# Reading a Nanobody Interface on a Bacterial Acylphosphatase

Target, acylphosphatase from Bacteria: MDAQSTAEVRAHAFVHGRVQGVGFRNFVLQTARRLGLKGWARNRINGTVEVVAQGPKPAVEALLKALERGPALAYVTQVEVSWETPQPNEQTPFSLRATR
Starting nanobody: QVQLVESGGGSVQAGGSLRLSCVASGDTFSLKVMGWFRQAPGKEREGVAALTANGILKYYADSVKGRFTVSLDNAKNTVYLQMNSLKPEDTALYYCAADSRSPSLTVFFDRAEYWGQGTQVTVSA

This is the structural model for those sequences.
């Protein structure tokens, strides 16, 4: 437990469902900044919301759990996650990126 | 108590597909995370894919994302691993695992509670 709380992890997630045009990216931004996470979120042209989050394992897990619910107007059908090697110069503070 | 039984392993050529099944029995309503690990000869066991019991949050190892899909059929108490575009490096003994204590993926991959016996997947060049 102690070693996990001091180490950073990096999650790369794609959120599926009715998740664009419903305030999802702002929901992620606010949640990630409250949790002290590095990274970014953006809409994808295929209709998903892409999220990269890096930081302490418990904080990253809290964000992933929040993605399952999303904001009130969203309907999340799937959150697809993979772990990546932490990046030493990852985006801070957590920010939004342009749609791709 | 939960028992897990894997099936669907076998030999296939690179580029092929296999679907693994894991049937859960016993107190299956208590399960919160289910998923798959693998262990190749001479390597440590690694997490491959997992999902939360509601089916919404799914995890994939970077080496398999885009190729493997984990899914759950609650009516059959069965978790599946669909493996497409198989590579020789996917050769391993694949284990089903589950946890009833926590919905956390990191807890699941660190110390999953229930384990199957494993099913061999062999991918030839």
């Amino acid at each position: 437990m102690d070693a996990q709380s001091t180490a950073e992890v990096r999650a790369h997630a794609f959120v599926h469902g009715r998740v664009q045009g419903v305030g999802f990216r702002n929901f992620v931004l606010q949640t990630a900044r409250r949790l002290g996470l590095k990274g970014w979120a953006r809409n994808r042209i295929n209709g998903t919301v892409e999220v990269v989050a890096q930081g302490p394992k418990p904080a990253v897990e809290a964000l992933l759990k929040a993605l399952e619910r999303g904001p009130a107007l969203a309907y999340v059908t799937q959150v697809e996650v993979s772990w990546e090697t932490p990046q030493p110069n990852e985006q801070t503070p957590f920010s939004l990126r342009a749609t791709r | 108590q939960v028992q897990l039984v894997e099936s669907g392993g076998g030999s296939v050529q690179a580029g092929g597909s296999l679907r693994l099944s894991c049937v859960a029995s016993g107190d299956t309503f208590s399960l919160k995370v289910m998923g798959w690990f693998r262990q190749a000869p001479g390597k440590e066991r690694e997490g491959v894919a997992a999902l939360t019991a509601n089916g919404i949050l799914k995890y994939y190892a970077d080496s398999v994302k885009g190729r493997f899909t984990v899914s759950l059929d609650n009516a059959k108490n069965t978790v599946y691993l669909q493996m497409n575009s198989l590579k020789p490096e996917d050769t391993a003994l694949y284990y089903c695992a589950a946890d009833s204590r926590s919905p956390s993926l990191t807890v699941f991959f660190d110390r999953a509670e229930y384990w199957g016996q494993g099913t061999q997947v062999t991918v030839s060049a």

Structures and binding effects here are all computed from models, and no experiment has tested them. Residues are numbered sequentially along each chain.

## 1. Ile56 and Thr106

Two replacements arrive together: Ile56→Gln in CDR2 and Thr106→Asn in CDR3. Ile56 lies against the target's Glu68 and Gln78 and pairs backbone to backbone with Val79. Thr106 contacts Lys57, Glu61 and Trp83, with hydrogen bonds to Glu61 from both its backbone and its side chain. Keep or toss, binding-wise?

Toss; binding is predicted to worsen greatly. The model settles on no reliable placement, so new contacts can't be read. Losing apolar Ile56 may contribute, but the pair can't be separated. The starting design remains the running best.

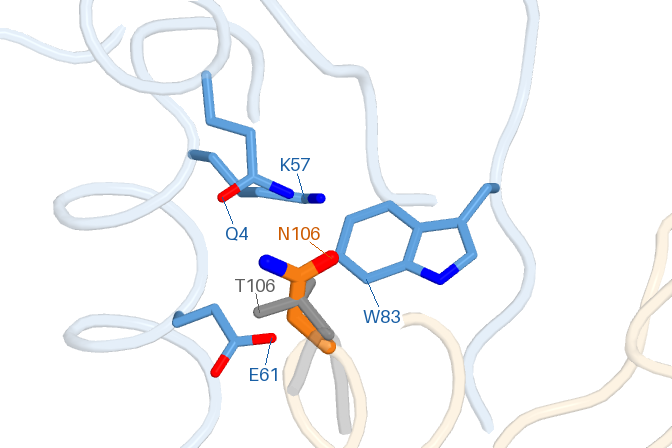
Thr106→Asn, laid onto the earlier design's pose, with the old side chain gray, the new one orange, and target residues Gln4, Lys57, Glu61 and Trp83 blue. Each close-up shows one of several predicted models, with close polar atoms joined by dashes; some don't hold up in repeat predictions, and the text doesn't count them.

## 2. Four positions across CDR2 and CDR3

This round combines Ile56→Glu, Ser104→Ile, Thr106→Trp and Asp110→Trp. Ile56 and Thr106 have the contacts just described; Ser104 hydrogen-bonds to the target's Glu61, and Asp110 forms a salt bridge with its Lys57. Does the set make this binder a better binder?

No, a much worse one, by prediction. Again no trustworthy pose emerges. One plausible factor is charge: Glu56 would sit near the target's Glu68, while Trp110 cannot pair with Lys57. No single replacement can be blamed, and the running best is unchanged.

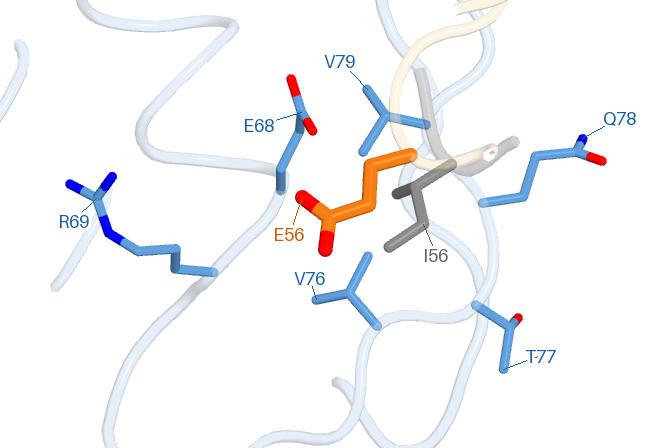
Ile56→Glu, laid onto the earlier design's pose, near target residues Glu68, Arg69, Val76, Thr77, Gln78 and Val79.

## 3. Lys58

Lys58, in CDR2, rests on the target's Gln78 and makes backbone pairings with Val79 and Val81. The replacement is Lys58→Ile. Will the target be bound less tightly?

No, more tightly, according to the prediction. Ile58 shows the same contacts as Lys58, so they don't explain the gain; perhaps an apolar side chain is simply easier to bury than a charged one. Ile58 joins the running best.

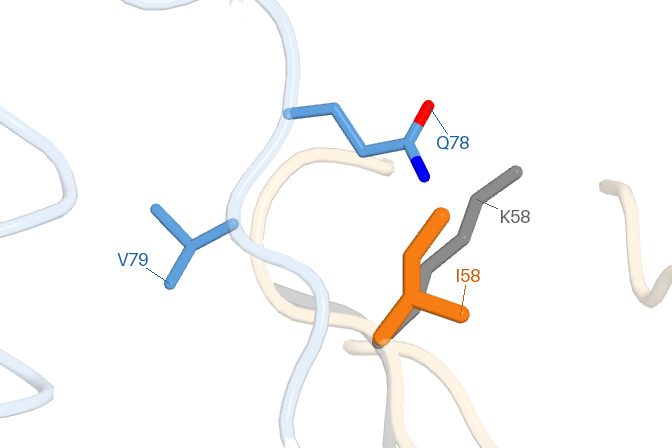
Lys58→Ile beside target residues Gln78 and Val79.

## 4. Asn54

Asn54, also in CDR2, hydrogen-bonds to the target's Glu68. If we introduced Asn54→Arg, should we expect the binder to improve?

No, a decline is expected. The new side chain has no dependable modelled position. Opposite charges might seem to favor Arg beside Glu68, so its much greater size is a likelier problem, though this is a guess. Asn54 stays in the running best.

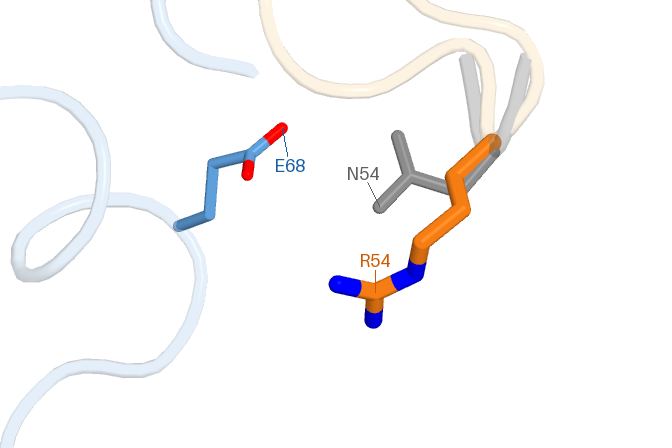
Asn54→Arg beside target residue Glu68.

## 5. Ile56 alone

Here Ile56→Tyr is the only replacement. As before, Ile56 touches the target's Glu68 and Gln78 and pairs through its backbone with Val79. Is the change harmful or helpful?

Harmful, apparently, and predicted to be severely so. No firm pose is found for Tyr56. Because Tyr is bulkier than Ile, limited space is a reasonable inference. With no other replacement involved, this round ties the loss to position 56 itself. Ile56 stays.

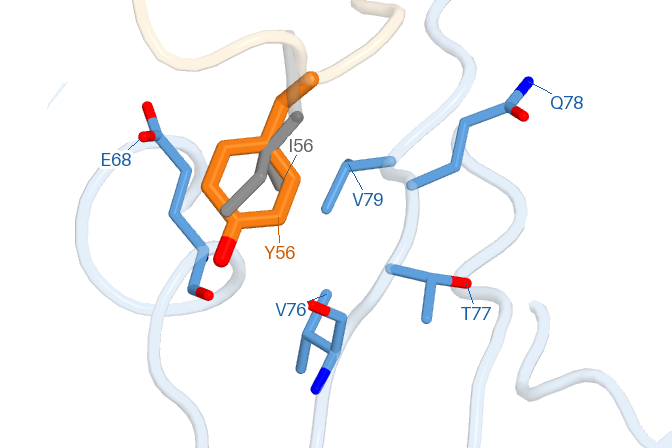
Ile56→Tyr, laid onto the earlier design's pose, near target residues Glu68, Val76, Thr77, Gln78 and Val79.

## 6. Ser104

Ser104, in CDR3, hydrogen-bonds to the target's Glu61. Consider Ser104→Ala: keep or toss, binding-wise?

Keep; binding is predicted to improve. Ala104 gives up the hydrogen bond but still rests against Glu61. Possibly a small apolar group spares the cost of burying a polar one. Ala104 joins Ile58 in the running best.

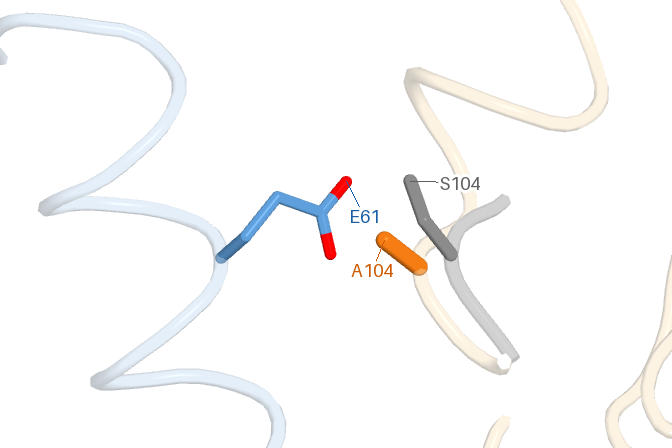
Ser104→Ala beside target residue Glu61.

## 7. Four positions across three loops

The replacements are Phe29→Ser in CDR1, Gly55→Gln in CDR2, and Phe109→Leu and Asp110→Glu in CDR3. Phe29 and Phe109 have no lasting target contact, Gly55 only grazes Thr77, and Asp110 holds a salt bridge with Lys57. Does this set make a better binder?

Yes, the model predicts it does. Leu109 now rests on the target's Trp83, and Glu110 keeps the salt bridge, as its matching negative charge would suggest. Tyr59 loses its contact with Ser82. The gain belongs to the group, since nothing isolates one member. All four are carried forward.

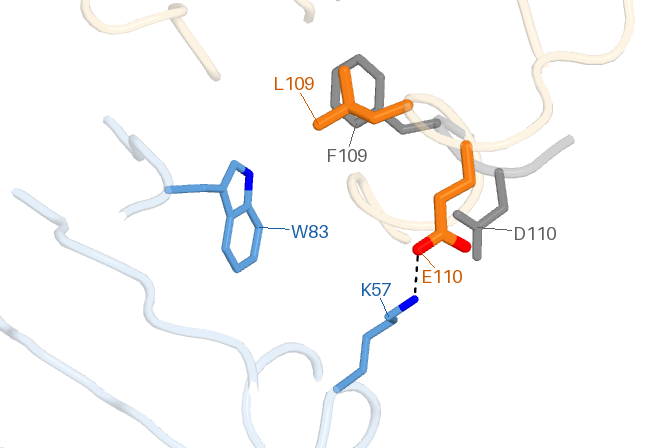
Asp110→Glu and Phe109→Leu near target residues Lys57 and Trp83.

## 8. Four residues away from the target

Val33→Ile and Met34→Ile in CDR1, Ala53→Ser in CDR2 and Ser100→Thr in CDR3 come together. None of the old residues has a steady target contact. Will the target be bound less tightly?

No, more tightly, the prediction says. The new residues don't touch the target steadily either, but Leu105 gains a contact with Trp83. Any benefit is probably indirect, perhaps through how the nanobody's own loops are supported; the contacts don't settle it. All four enter the running best.

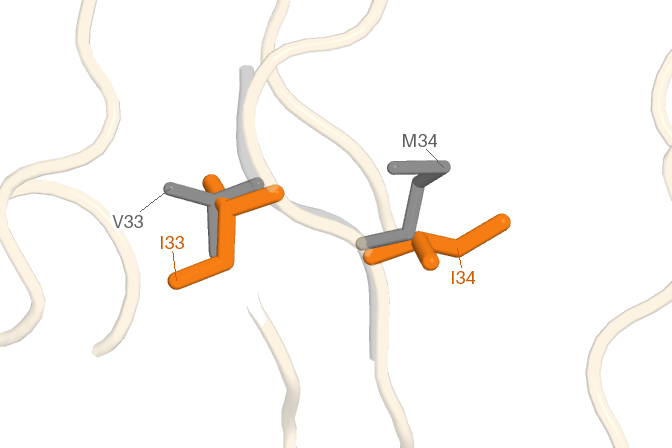
Val33→Ile and Met34→Ile, with no target residue close enough to be drawn.

## 9. Bulk and positive charge

This round joins Ile56→Arg, Ile58→Tyr, Ala104→Arg and Glu110→Arg. Ile56 and Ile58 contact the target's Gln78 and pair with its strand through their backbones, Ile56 also touching Glu68. Ala104 lightly meets Glu61, and Glu110 bridges to Lys57. If we introduced all four, should we expect improvement?

No, a steep decline is expected. The backbone pairings survive, and Arg104 rests on Glu61, but Arg56 loses Gln78. Arg110 places positive charge near positive Lys57, a likely source of repulsion. The shares of blame remain unknown, and the running best stands.

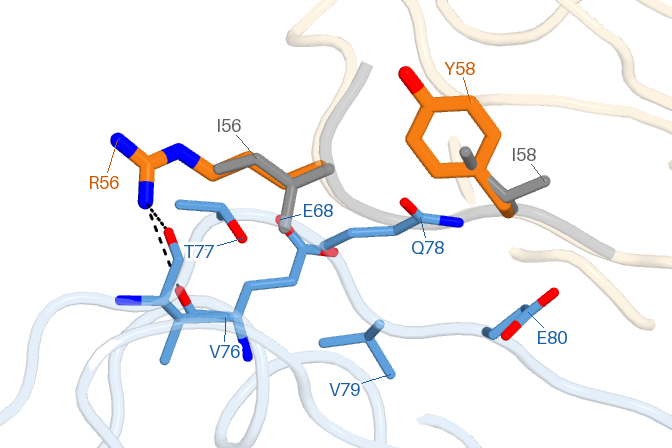
Ile58→Tyr and Ile56→Arg near target residues Glu68, Val76, Thr77, Gln78, Val79 and Glu80.

## 10. Leu57

Leu57, in CDR2, lies against the target's Val79 and Val81. Is Leu57→Arg harmful or helpful?

Harmful, apparently, on the model's estimate. Yet Arg57 gains salt bridges with Glu61 and Glu68 and touches Leu64, Glu68, Val79 and Val81. Extra contacts therefore don't explain the loss; the cost of burying a charged side chain may outweigh them. Leu57 is retained.

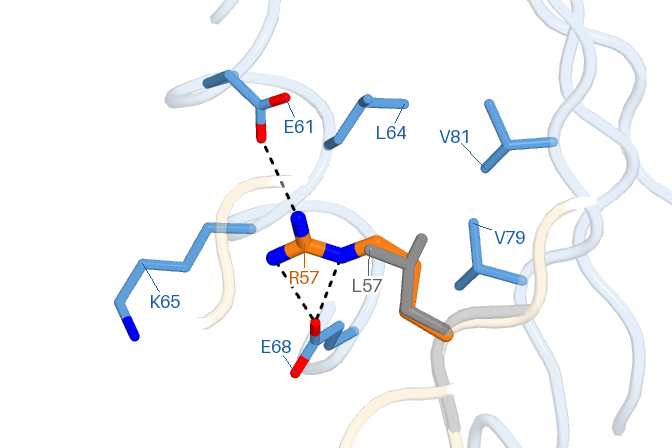
Leu57→Arg near target residues Glu61, Leu64, Lys65, Glu68, Val79 and Val81.

## 11. Ile58 and Leu109

Ile58→Val is paired with Leu109→Phe, which restores the starting residue at 109. Ile58 touches the target's Gln78 and pairs with Val79 and Val81; Leu109 rests on Trp83. Keep or toss, binding-wise?

Keep; binding is predicted to improve. Val58 retains the pairings and Gln78 while adding Glu80. Phe109 only brushes Trp83, and Tyr59 gains Val81. Val58 remains apolar, which may suit this site, but the two effects can't be told apart. Both join the running best.

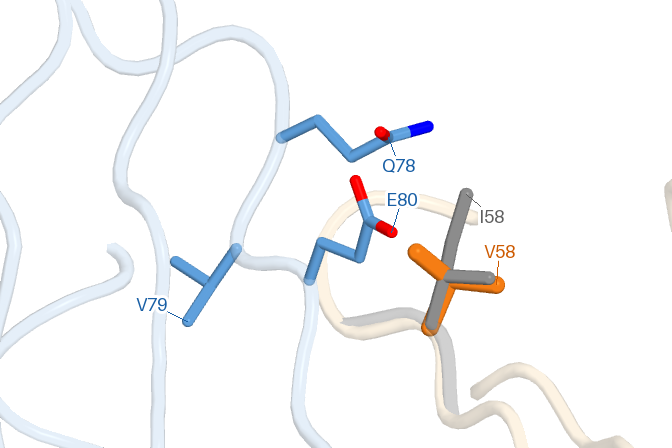
Ile58→Val near target residues Gln78, Val79 and Glu80.

## 12. Ile56 and Val58

Ile56→Ala and Val58→Thr come as a pair. Ile56 touches the target's Glu68 and Gln78, Val58 touches Gln78 and Glu80, and both pair through their backbones with the target strand. Does the pair make this binder a better binder?

No, a far worse one, by prediction. No secure pose is available. Ala is smaller than Ile and Thr more polar than Val, so lost apolar contact is a fair inference, without dividing the blame. The running best keeps Ile56 and Val58.

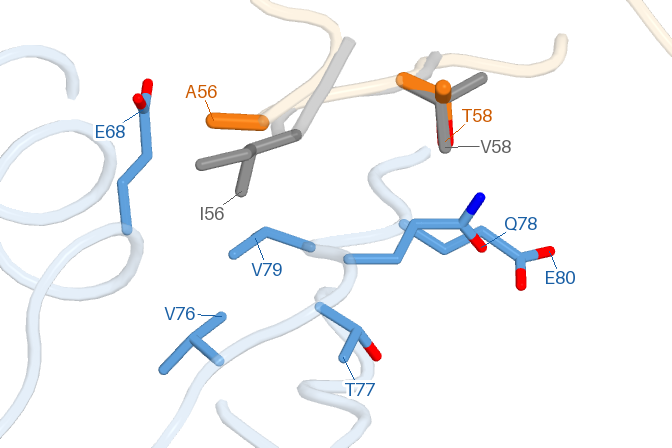
Ile56→Ala and Val58→Thr, laid onto the earlier design's pose, near target residues Glu68, Val76, Thr77, Gln78, Val79 and Glu80.

## 13. Tyr59

Tyr59, in CDR2, rests on the target's Val81, Ser82 and Trp83. Will the target be bound less tightly after Tyr59→Met?

Yes, much less tightly, the model predicts. Met59 keeps Val81 and Trp83 but loses Ser82, and Asn54 loses its hydrogen bond to Glu68. Lys65 gains a salt bridge with Glu84, evidently not enough to compensate. Met lacks Tyr's aromatic ring and hydroxyl, which may matter here. Tyr59 stays.

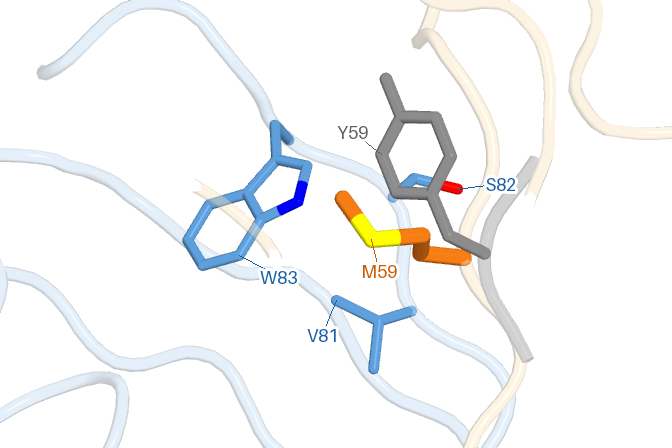
Tyr59→Met near target residues Val81, Ser82 and Trp83.

## 14. Leu105 and Thr106

In CDR3, Leu105→Asn accompanies Thr106→Ile. Leu105 touches the target's Val81 and Trp83 and makes a backbone hydrogen bond to Glu61; Thr106 has its contacts with Lys57, Glu61 and Trp83. If we introduced both, should we expect the binder to improve?

No, no meaningful change is expected. Neither new residue holds a steady target contact. Elsewhere, Tyr60 gains a backbone pairing with Trp83 and Lys65 touches Ser82, perhaps offsetting part of the loss. The contacts don't fully explain the near tie. The running best is unchanged.

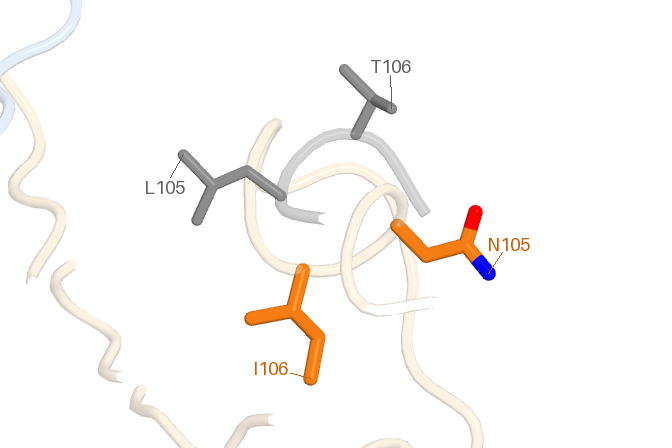
Thr106→Ile and Leu105→Asn, with the old binder laid onto the new pose and no target residue close enough to be drawn.

## 15. Leu57 and Tyr59

Leu57→Val and Tyr59→Val arrive together. Leu57 now touches the target's Leu64, Glu68 and Val81, and Tyr59 touches Val81, Ser82 and Trp83. Is the pair harmful or helpful?

Harmful, apparently, with a large predicted loss. Val57 keeps only Glu68, and Val59 loses Ser82. Asn54's hydrogen bond to Glu68 also disappears. Both new side chains are smaller, so reduced coverage is a plausible reason, shared between them. Neither is carried forward.

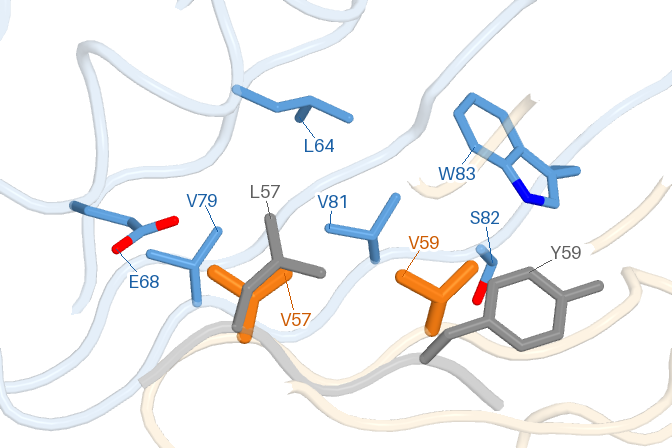
Leu57→Val and Tyr59→Val near target residues Leu64, Glu68, Val79, Val81, Ser82 and Trp83.

## 16. Thr106 alone

Thr106 touches the target's Lys57, Glu61 and Trp83 and hydrogen-bonds to Glu61 through backbone and side chain. With Thr106→Gln as the sole replacement, is it keep or toss, binding-wise?

Toss; binding is predicted to worsen greatly. Gln106 preserves the packing and the backbone bond but loses the side-chain bond to Glu61. That loss may matter, although round 14 loses it too without a clear penalty. Thr106 stays.

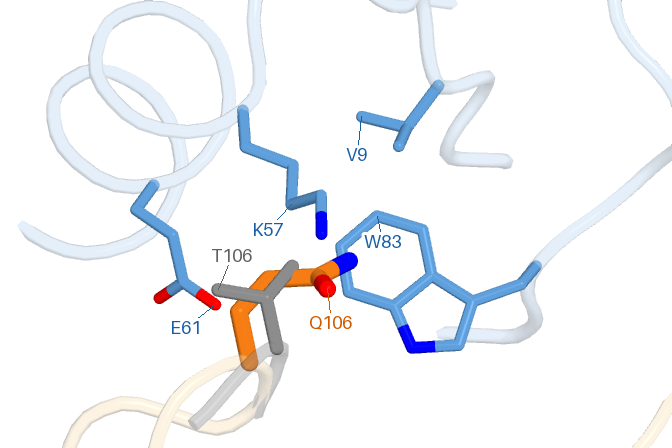
Thr106→Gln near target residues Val9, Lys57, Glu61 and Trp83.

## The overall best

The best design is the one reached in round 11, predicted to bind far better than the start.

Final nanobody: QVQLVESGGGSVQAGGSLRLSCVASGDTSSLKIIGWFRQAPGKEREGVAALTSNQILVYYADSVKGRFTVSLDNAKNTVYLQMNSLKPEDTALYYCAADTRSPALTVFFERAEYWGQGTQVTVSA

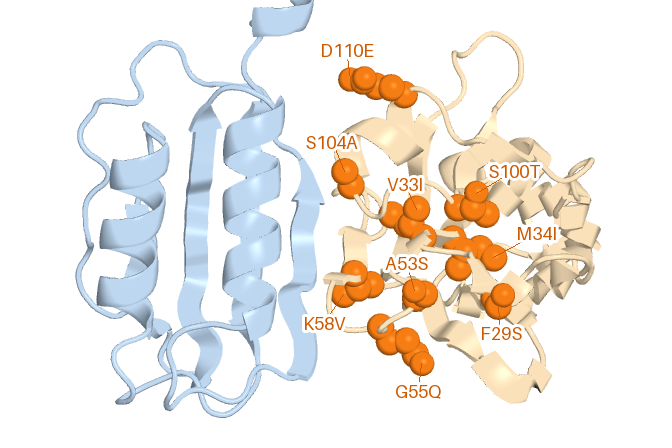
The whole final complex, with the target pale blue, the binder pale orange, and side chains that differ from the start shown as orange spheres.

## What this target wants from a binder

The predictions favor a CDR2 that pairs with the target strand around Val79 and Val81. Keep Ile at 56: Tyr alone fails badly there, and every bundle that changes Ile56 does too. At 58, favor an aliphatic side chain; Ile beats Lys on its own, while Val's further gain comes with another replacement. Leu57 outperforms Arg despite Arg's added salt bridges, and Tyr59 clearly outperforms Met. Asn54 is favored over Arg beside Glu68.

In CDR3, a small Ala at 104 suits the surface near Glu61. Thr106 is strongly favored over Gln, though round 14 leaves its exact role open. Position 110 appears to want a negative charge facing Lys57; Arg and Trp appear there only in failing bundles. Position 109 remains unresolved, since Leu and Phe each arrive in improving groups.

Avoid adding charge or bulk to the CDR2 contact positions, and don't judge a replacement by its number of contacts alone.